# Fitting a nanobody to a patchwork of charges

How do you bind a surface where positive and negative charges sit side by side? On this outer membrane protein from Rhizobiaceae, arginines and aspartates mingle with nonpolar residues across strands and loops, so a side chain attracted to one neighbor may be repelled by the next.

The target sequence: MKPSNAIPLALLLGAATMPFLGTTDAQAQNRDINQSVFAFGGTMVDADILQASNPFGVTYEDLPIFGLGYQYFPARMGSFRFGLEAGLAGRYGGHPNAEFWGGVVGRYDGFEIGDTVRISPAFTFGISHVTHTQEGRERKNELEGNGDARTLFYLGPELNLSFNAMPDVDFFWRIHHRSGAWGTLGDMHGGSSANVVGVRFNF

The starting binder, a 115-residue nanobody: QLQLVESGGGLVQAGGSMRLSCAASRNIGFLEVGWHRQAPGKQRELVAKIYGTKTYYADSVKGRFTISRDNTKNTVYLQMNSLKVEDTAVYYCAAEDRRIGEEYWGQGTQVTVSS

A model of the two together, with the target as the first chain:
Amino acid sequence: MKPSNAIPLALLLGAATMPFLGTTDAQAQNRDINQSVFAFGGTMVDADILQASNPFGVTYEDLPIFGLGYQYFPARMGSFRFGLEAGLAGRYGGHPNAEFWGGVVGRYDGFEIGDTVRISPAFTFGISHVTHTQEGRERKNELEGNGDARTLFYLGPELNLSFNAMPDVDFFWRIHHRSGAWGTLGDMHGGSSANVVGVRFNF
Amino acid sequence: QLQLVESGGGLVQAGGSMRLSCAASRNIGFLEVGWHRQAPGKQRELVAKIYGTKTYYADSVKGRFTISRDNTKNTVYLQMNSLKVEDTAVYYCAAEDRRIGEEYWGQGTQVTVSS
């Protein structure tokens, strides 16, 4: 196993033990919800991140992706929460390959509709590594960019929906996006997007 | 801004029943809402709380007290049965958004249980 493949798993295992240490003090029964685990599925799209924001008007590549992740939110400011995310995914339909990403996440939990629904926009920014670039748009962009698209920036704009009957659970839609450059390159070299939906458990 | 107003306190004989109400000034559907009490000379302690469909009760009140919520009235209730002299305290309603950490407290209502 490559060293990069072990780092996301070790972070996930290490982060899972922090809630356990907190639970030894939680015999007093009052801890804020500041962690999550999530799972998602979807498919890659033949579009950039902006076009992928219209999931009904975008072309899908029949290249499924399934993933798991963890978030830790140590900081908050009003209804904003800020923290770290790490994740891993399998990408299929072409040659199977793995993805690992990690970064910072910001989230706003202040939009409520009546007493039943909360809408929470979020954004994750970081670094993504894949074991092999995927067929379709990603491989095409890699070849045209004369580069190596295995390590790229990660951008994950997301919308969450939660219900007061299940306050520990989010249902979300995310654009799972890997980008060749941030503001320093004129064109994307080796970028790709997927539309994914998932479930998050908060604790 | 959220304001919480307790009502229903007063004097009751031991073995009796009393219902406290906590009226909120706006929607509380996503909040953890609960009751705390503080007896003279003691620290404030959690009595009961409700979050989504989950409830919690302190051991000293389990089986005697029931917390419930009416979201259409933005109100949380504490039904107190089989009251004991040891239940004498000021009872406070509190609400918290557990994701963003905002807390809101009421002014308290006195419950006195006479023997």
């Amino acid at each position: 196993m490559k060293p990069s493949n072990a780092i996301p798993l070790a972070l996930l295992l290490g982060a899972a033990t922090m809630p356990f240490l907190g639970t030894t003090d939680a015999q007093a029964q009052n801890r804020d919800i500041n962690q999550s685990v999530f799972a998602f599925g979807g498919t890659m799209v033949d579009a950039d991140i902006l076009q992928a924001s219209n999931p009904f008007g975008v072309t899908y590549e029949d290249l499924p992706i399934f993933g798991l992740g963890y978030q830790y939110f140590p900081a908050r400011m009003g209804s904003f929460r800020f923290g770290l995310e790490a994740g891993l995914a399998g990408r299929y339909g072409g040659h199977p390959n793995a993805e690992f990403w990690g970064g910072v996440v910001g989230r706003y939990d202040g939009f409520e509709i009546g007493d039943t629904v909360r809408i929470s926009p979020a954004f994750t920014f970081g670094i993504s590594h894949v074991t092999h670039t995927q067929e379709g748009r990603e491989r095409k962009n890699e070849l045209e960019g004369n580069g190596d698209a295995r390590t790229l920036f990660y951008l994950g704009p997301e919308l969450n929906l939660s219900f007061n009957a299940m306050p520990d659970v989010d249902f979300f839609w995310r654009i799972h996006h890997r980008s060749g450059a941030w503001g320093t390159l004129g064109d994307m070299h080796g970028g790709s997007s997927a539309n994914v939906v998932g479930v998050r458990f908060n604790f | 801004q959220l304001q919480l107003v307790e009502s229903g306190g007063g004097l009751v004989q031991a073995g009796g029943s009393m219902r406290l109400s906590c009226a909120a000034s706006r929607n509380i559907g996503f909040l953890e809402v609960g009751w705390h009490r503080q007896a003279p000379g003691k620290q404030r302690e959690l009595v009961a709380k409700i979050y989504g469909t989950k409830t919690y009760y302190a051991d000293s009140v389990k089986g005697r007290f029931t917390i419930s919520r009416d979201n259409t009235k933005n109100t949380v209730y504490l039904q107190m049965n089989s009251l004991k002299v040891e239940d004498t305290a000021v009872y406070y309603c509190a609400a918290e958004d557990r994701r963003i950490g905002e807390e809101y407290w009421g002014q308290g209502t006195q419950v006195t249980v006479s023997s």

Numbering runs sequentially along each chain, not by an antibody scheme. All structures, and all verdicts on whether a change helps binding, are computed rather than measured.

## Valine in place of Tyr51

Q: Does valine in place of Tyr51, in the binder's CDR2, strengthen binding?

A: No, predicted binding is weaker than at the start. Tyrosine rests against the target's Ile33 and Pro167, which valine may be too short to reach, though this design cannot be placed reliably.

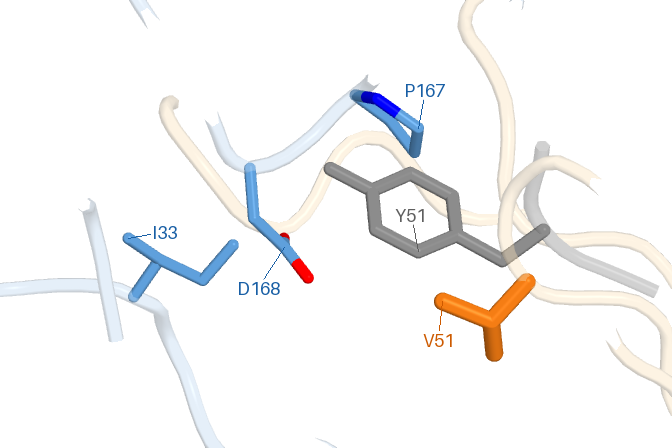
Valine (orange) in place of Tyr51 (gray), with target Ile33, Pro167 and Asp168 (blue). The close-ups each come from a single predicted structure, whose polar contacts are dashed; the description keeps to bonds found in a majority of the models.

## Serine in place of Gly29

Q: True or false: serine in place of Gly29, in CDR1, would boost affinity.

A: False; predicted affinity stays level. Glycine grazes the target's Asp115 and Asn164. Serine sits against both and hydrogen-bonds to the Asp115 backbone, without evident benefit.

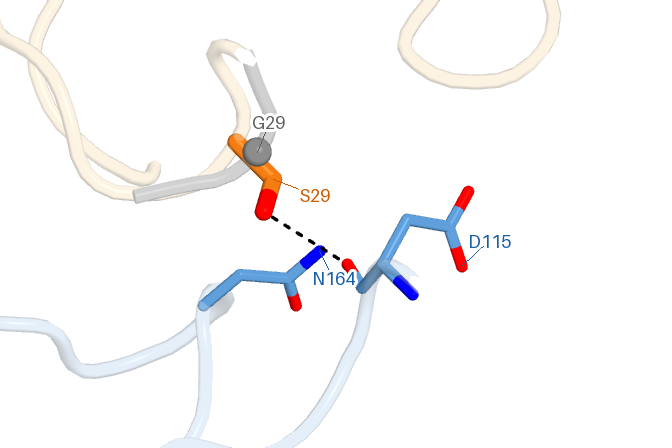
Serine in place of Gly29, with target Asp115 and Asn164.

## Glutamate in place of Phe30

Q: Would you expect glutamate in place of Phe30, in CDR1, to loosen the binder's hold?

A: Yes, the predicted hold loosens sharply. Phenylalanine lies across the target's Glu112, Thr116, Val117, Arg118, Ser162, Phe163 and Asn164. The new arrangement is uncertain, but burying a charge where that ring sits is probably costly.

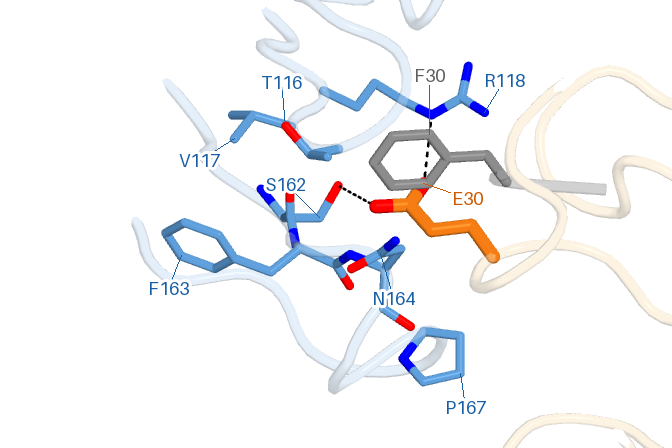
Glutamate in place of Phe30, with target Val117, Arg118 and Phe163.

## Leucine in place of Ile100

Q: Does leucine in place of Ile100, in CDR3, strengthen binding?

A: Yes, predicted binding strengthens, making this the best design so far. Isoleucine touches the target's Gly78, Ser79 and Arg81, and its backbone hydrogen-bonds to Arg76. Leucine keeps only the Ser79 and Arg81 contacts here, which leaves the gain unexplained.

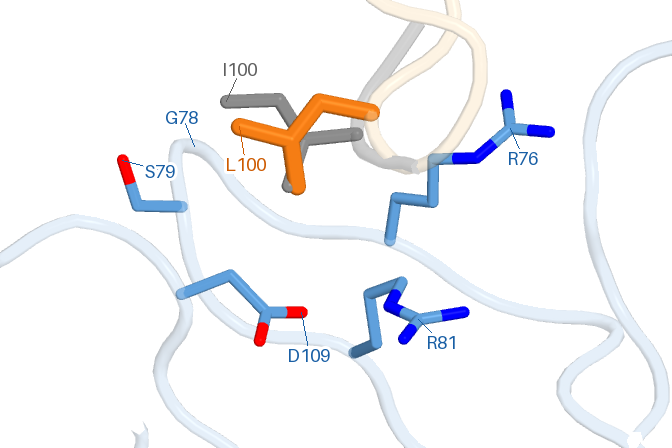
Leucine in place of Ile100, with target Arg76, Ser79 and Arg81.

## Histidine in place of Glu96

Q: True or false: histidine in place of Glu96, in CDR3, would boost affinity.

A: True, predicted affinity rises, and histidine joins Leu100 in the best design so far. Glutamate sits near the target's equally negative Asp32, whereas histidine hydrogen-bonds to it, probably relieving repulsion. The binder's Arg98 and Arg99 also gain salt bridges to target Asp168 and Asp109, respectively, although some packing against target Ile33 and Arg81 is lost.

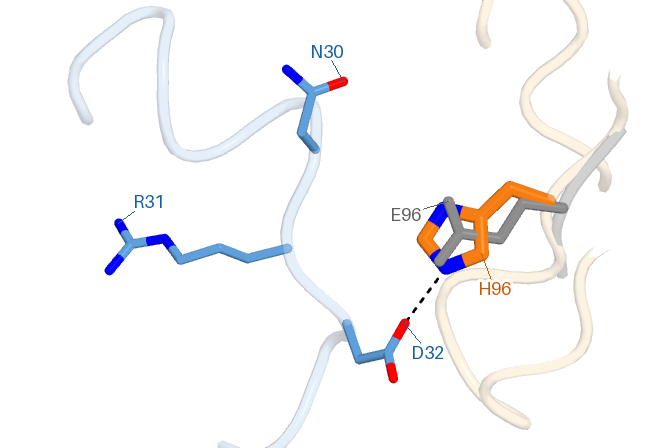
Histidine in place of Glu96, with target Arg31 and Asp32.

## Asparagine in place of Asp97

Q: Would you expect asparagine in place of Asp97, in CDR3, to loosen the hold?

A: No, the modelled hold tightens, and the change is kept. Aspartate forms a salt bridge with the target's Arg118, while asparagine merely brushes Asp32. However, the binder's Arg99 now settles against target Arg81 and Arg118, so a better-seated loop may outweigh the lost bridge.

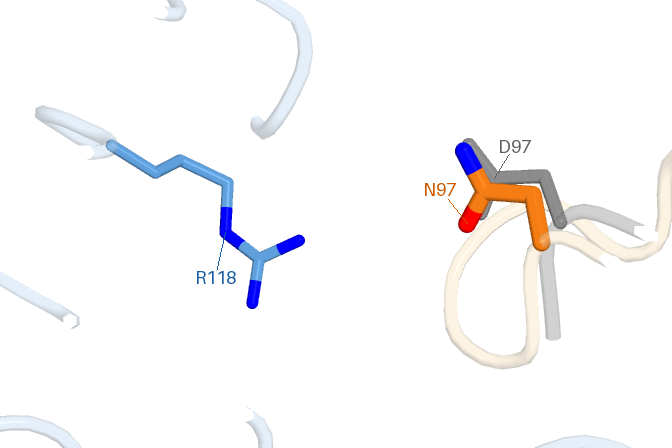
Asparagine in place of Asp97, with target Arg118.

## Phenylalanine in place of Gly52

Q: Does phenylalanine in place of Gly52, in CDR2, strengthen binding?

A: No, predicted binding falls far below the best design so far. Glycine skims the target's Asn164, Ala165 and Pro167; the ring presses on Ala165, Met166 and Pro167. Its bulk seems to displace binder neighbors: Thr53 loses target Ala165, Phe30 loses Glu112, and Asn27 switches its hydrogen bond from Gly114 to Asn164.

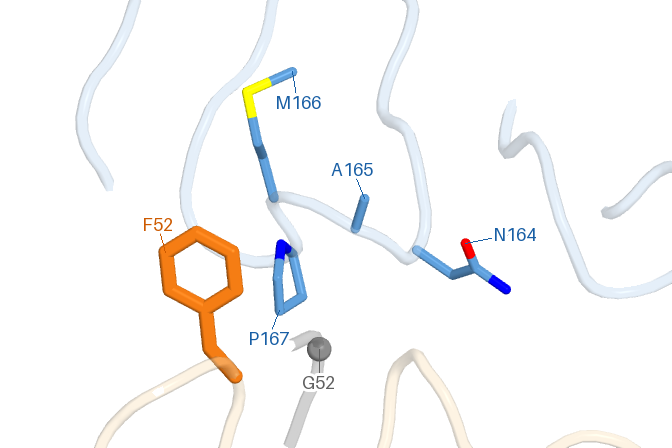
Phenylalanine in place of Gly52, with target Ala165, Met166 and Pro167.

## Tyrosine in place of Gly101

Q: True or false: tyrosine in place of Gly101, in CDR3, would boost affinity.

A: False; computed affinity drops. Glycine hardly meets the target's Asp32 and Arg76. Tyrosine leans on both and on Asn34, and hydrogen-bonds to the backbones of Ile33 and Phe73. These added contacts do not explain the loss; perhaps the loop needs glycine's flexibility.

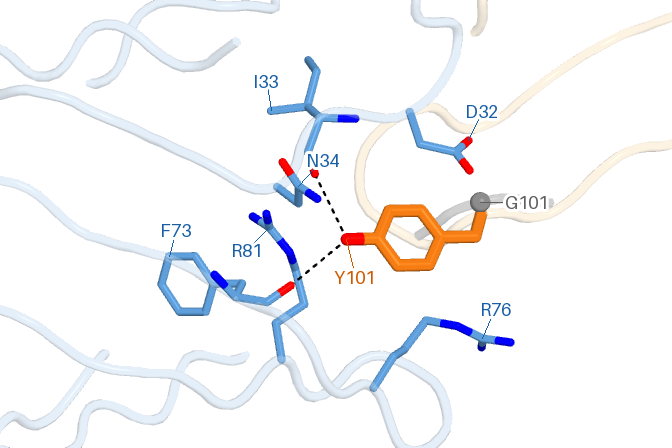
Tyrosine in place of Gly101, with target Asp32, Ile33, Phe73 and Arg76.

## Arginine in place of Glu103

Q: Would you expect arginine in place of Glu103, in CDR3, to loosen the hold?

A: No, the predicted hold is essentially unchanged, so Glu103 stays. Glutamate has no lasting partner, while arginine forms a salt bridge with the target's Asp32 and hydrogen-bonds to the Asn30 backbone. Competition from water may cancel the benefit.

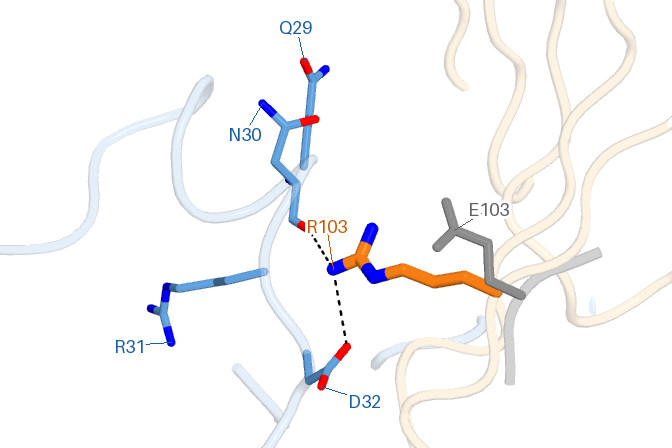
Arginine in place of Glu103, with target Asn30 and Asp32.

## Phenylalanine in place of Lys49

Q: Does phenylalanine in place of Lys49, in CDR2, strengthen binding?

A: No, predicted binding stays about the same. Lysine has no stable contact in the best design so far, and phenylalanine only grazes the target's Arg31. The binder's Arg98 trades its bonds to target Arg31 and Asp168 for packing against Arg31, apparently an even exchange.

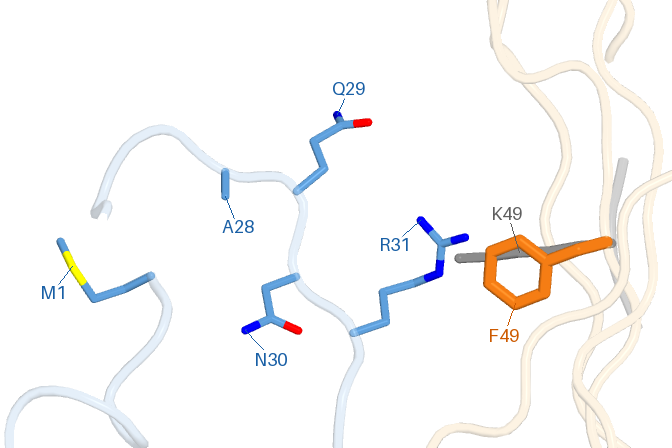
Phenylalanine in place of Lys49, with target Gln29, Asn30 and Arg31.

## Histidine in place of Asn27

Q: True or false: histidine in place of Asn27, in CDR1, would boost affinity.

A: False; modelled affinity holds steady. Asparagine hydrogen-bonds to the target's Gly114 backbone and touches Asp115. Histidine lies against both, which may offset the missing bond.

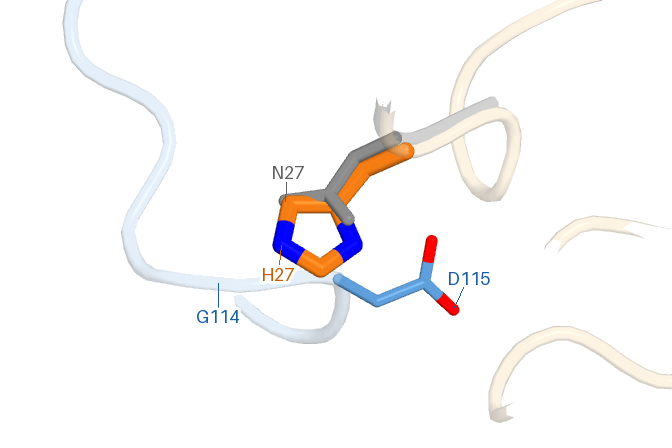
Histidine in place of Asn27, with target Gly114 and Asp115.

## Threonine in place of Lys49

Q: Would you expect threonine in place of the binder's Lys49 to loosen the hold?

A: No, the computed hold is much the same. Lysine has no firm contact to lose, and threonine scarcely reaches the target's Ala28. This CDR2 position seems to contribute little.

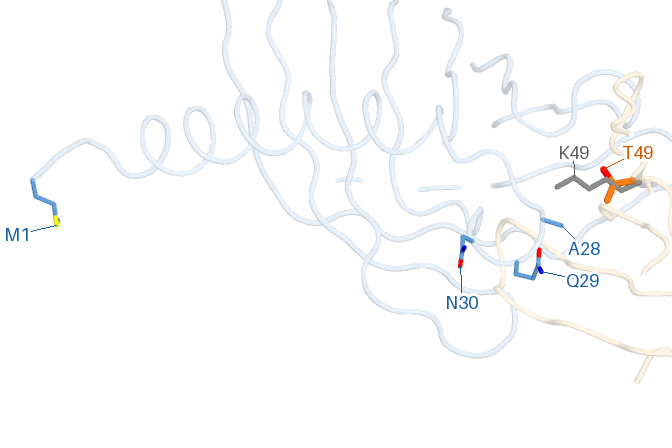
Threonine in place of Lys49, with target Ala28 and Gln29.

## Isoleucine in place of Arg99

Q: Does isoleucine in place of Arg99, in CDR3, strengthen binding?

A: No, predicted binding weakens. Although close to the target's Arg81, Arg107 and Arg118, arginine forms salt bridges with Asp109 and Asp170 and hydrogen-bonds to the Pro167 backbone. Isoleucine offers only packing against target Ile33, Arg81 and Asp109, and the binder's Arg98 loses its bridge too. Arginine's attractions here appear to outweigh its repulsions.

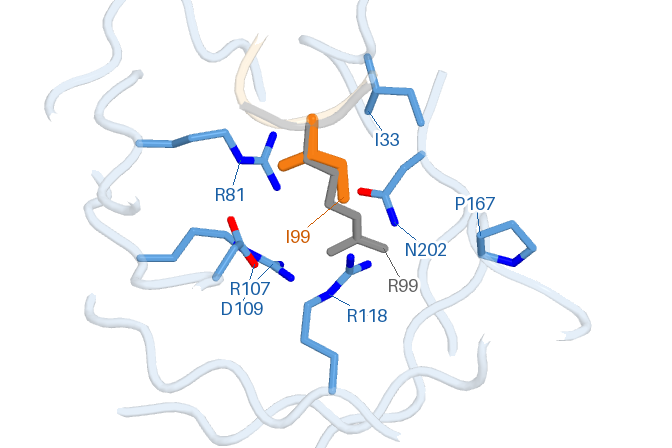
Isoleucine in place of Arg99, with target Ile33, Arg81 and Asp109.

## Tyrosine in place of Asn97

Q: True or false: tyrosine in place of Asn97, in CDR3, would boost affinity.

A: False; predicted affinity falls. Unlike the nearly contact-free asparagine, tyrosine hydrogen-bonds to the target's Glu112 and Arg118, while the binder's Arg99 stops resting on target Arg81. Both aspartate and tyrosine engage Arg118 and trail asparagine, so that engagement may compromise the loop's fit.

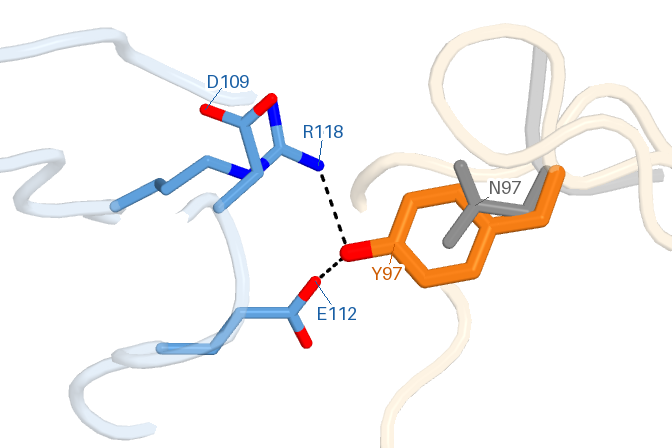
Tyrosine in place of Asn97, with target Glu112 and Arg118.

## Tyrosine in place of Gly52

Q: Would you expect tyrosine in place of Gly52, in CDR2, to loosen the hold?

A: Yes, the predicted hold loosens greatly. Tyrosine presses on the target's Ala165 and Pro167, which glycine only skims, and the binder's Thr53 again loses Ala165. There is probably too little room for a ring.

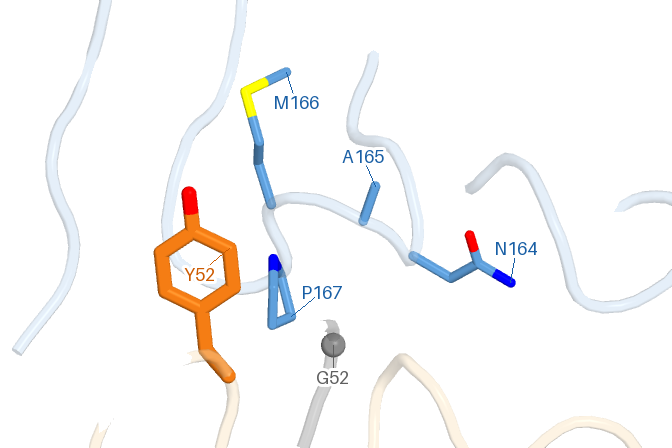
Tyrosine in place of Gly52, with target Ala165 and Pro167.

## Methionine in place of Glu32

Q: Does methionine in place of Glu32, in the binder's CDR1, strengthen binding?

A: No, computed binding is about level. Glutamate has no consistent contact, whereas methionine touches the target's Gln29. The binder's Lys49 gains a hydrogen bond to target Asn30 and Arg99 loses packing against target Arg81, shifts that may balance out.

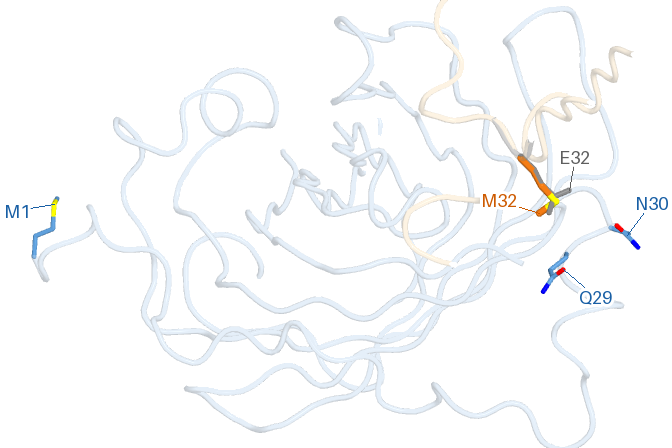
Methionine in place of Glu32, with target Gln29 and Asn30.

## What this target wants

The best design overall carries leucine in place of Ile100, histidine in place of Glu96 and asparagine in place of Asp97. It is predicted to bind far better than the start, with a confidently modelled interface.

Its sequence: QLQLVESGGGLVQAGGSMRLSCAASRNIGFLEVGWHRQAPGKQRELVAKIYGTKTYYADSVKGRFTISRDNTKNTVYLQMNSLKVEDTAVYYCAAHNRRLGEEYWGQGTQVTVSS

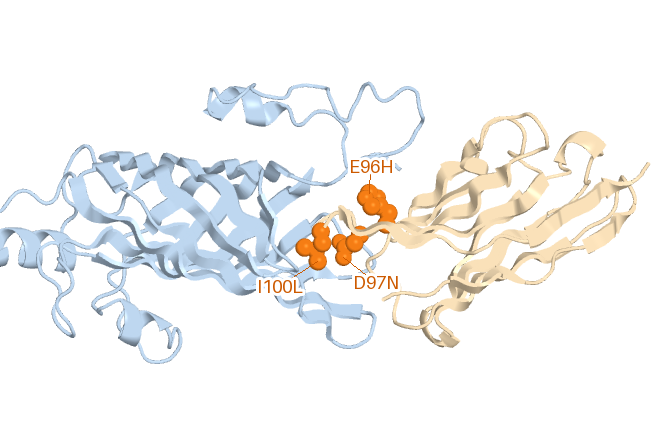
The final complex, with the target pale blue, the binder pale orange and the changed side chains as orange spheres.

The predictions favor aromatic rings at binder positions 30 and 51, with Phe30 on the strands around target Val117 and Phe163, and Tyr51 against Pro167. In CDR3, they favor arginines at 98 and 99 to reach the target's aspartates, and leucine at 100. Position 96 does better with a hydrogen-bonding partner for target Asp32 than with a like charge, and 97 with a modest, neutral side chain.

They disfavor a negative charge at 30, the smaller valine at 51, a nonpolar replacement at 99, and aromatic rings at 97, 101 and especially 52. The changes tried at 27, 29, 32, 49 and 103 make little difference. In these models, extra contacts alone do not pay; well-matched charges and room for the loops to settle appear to matter more.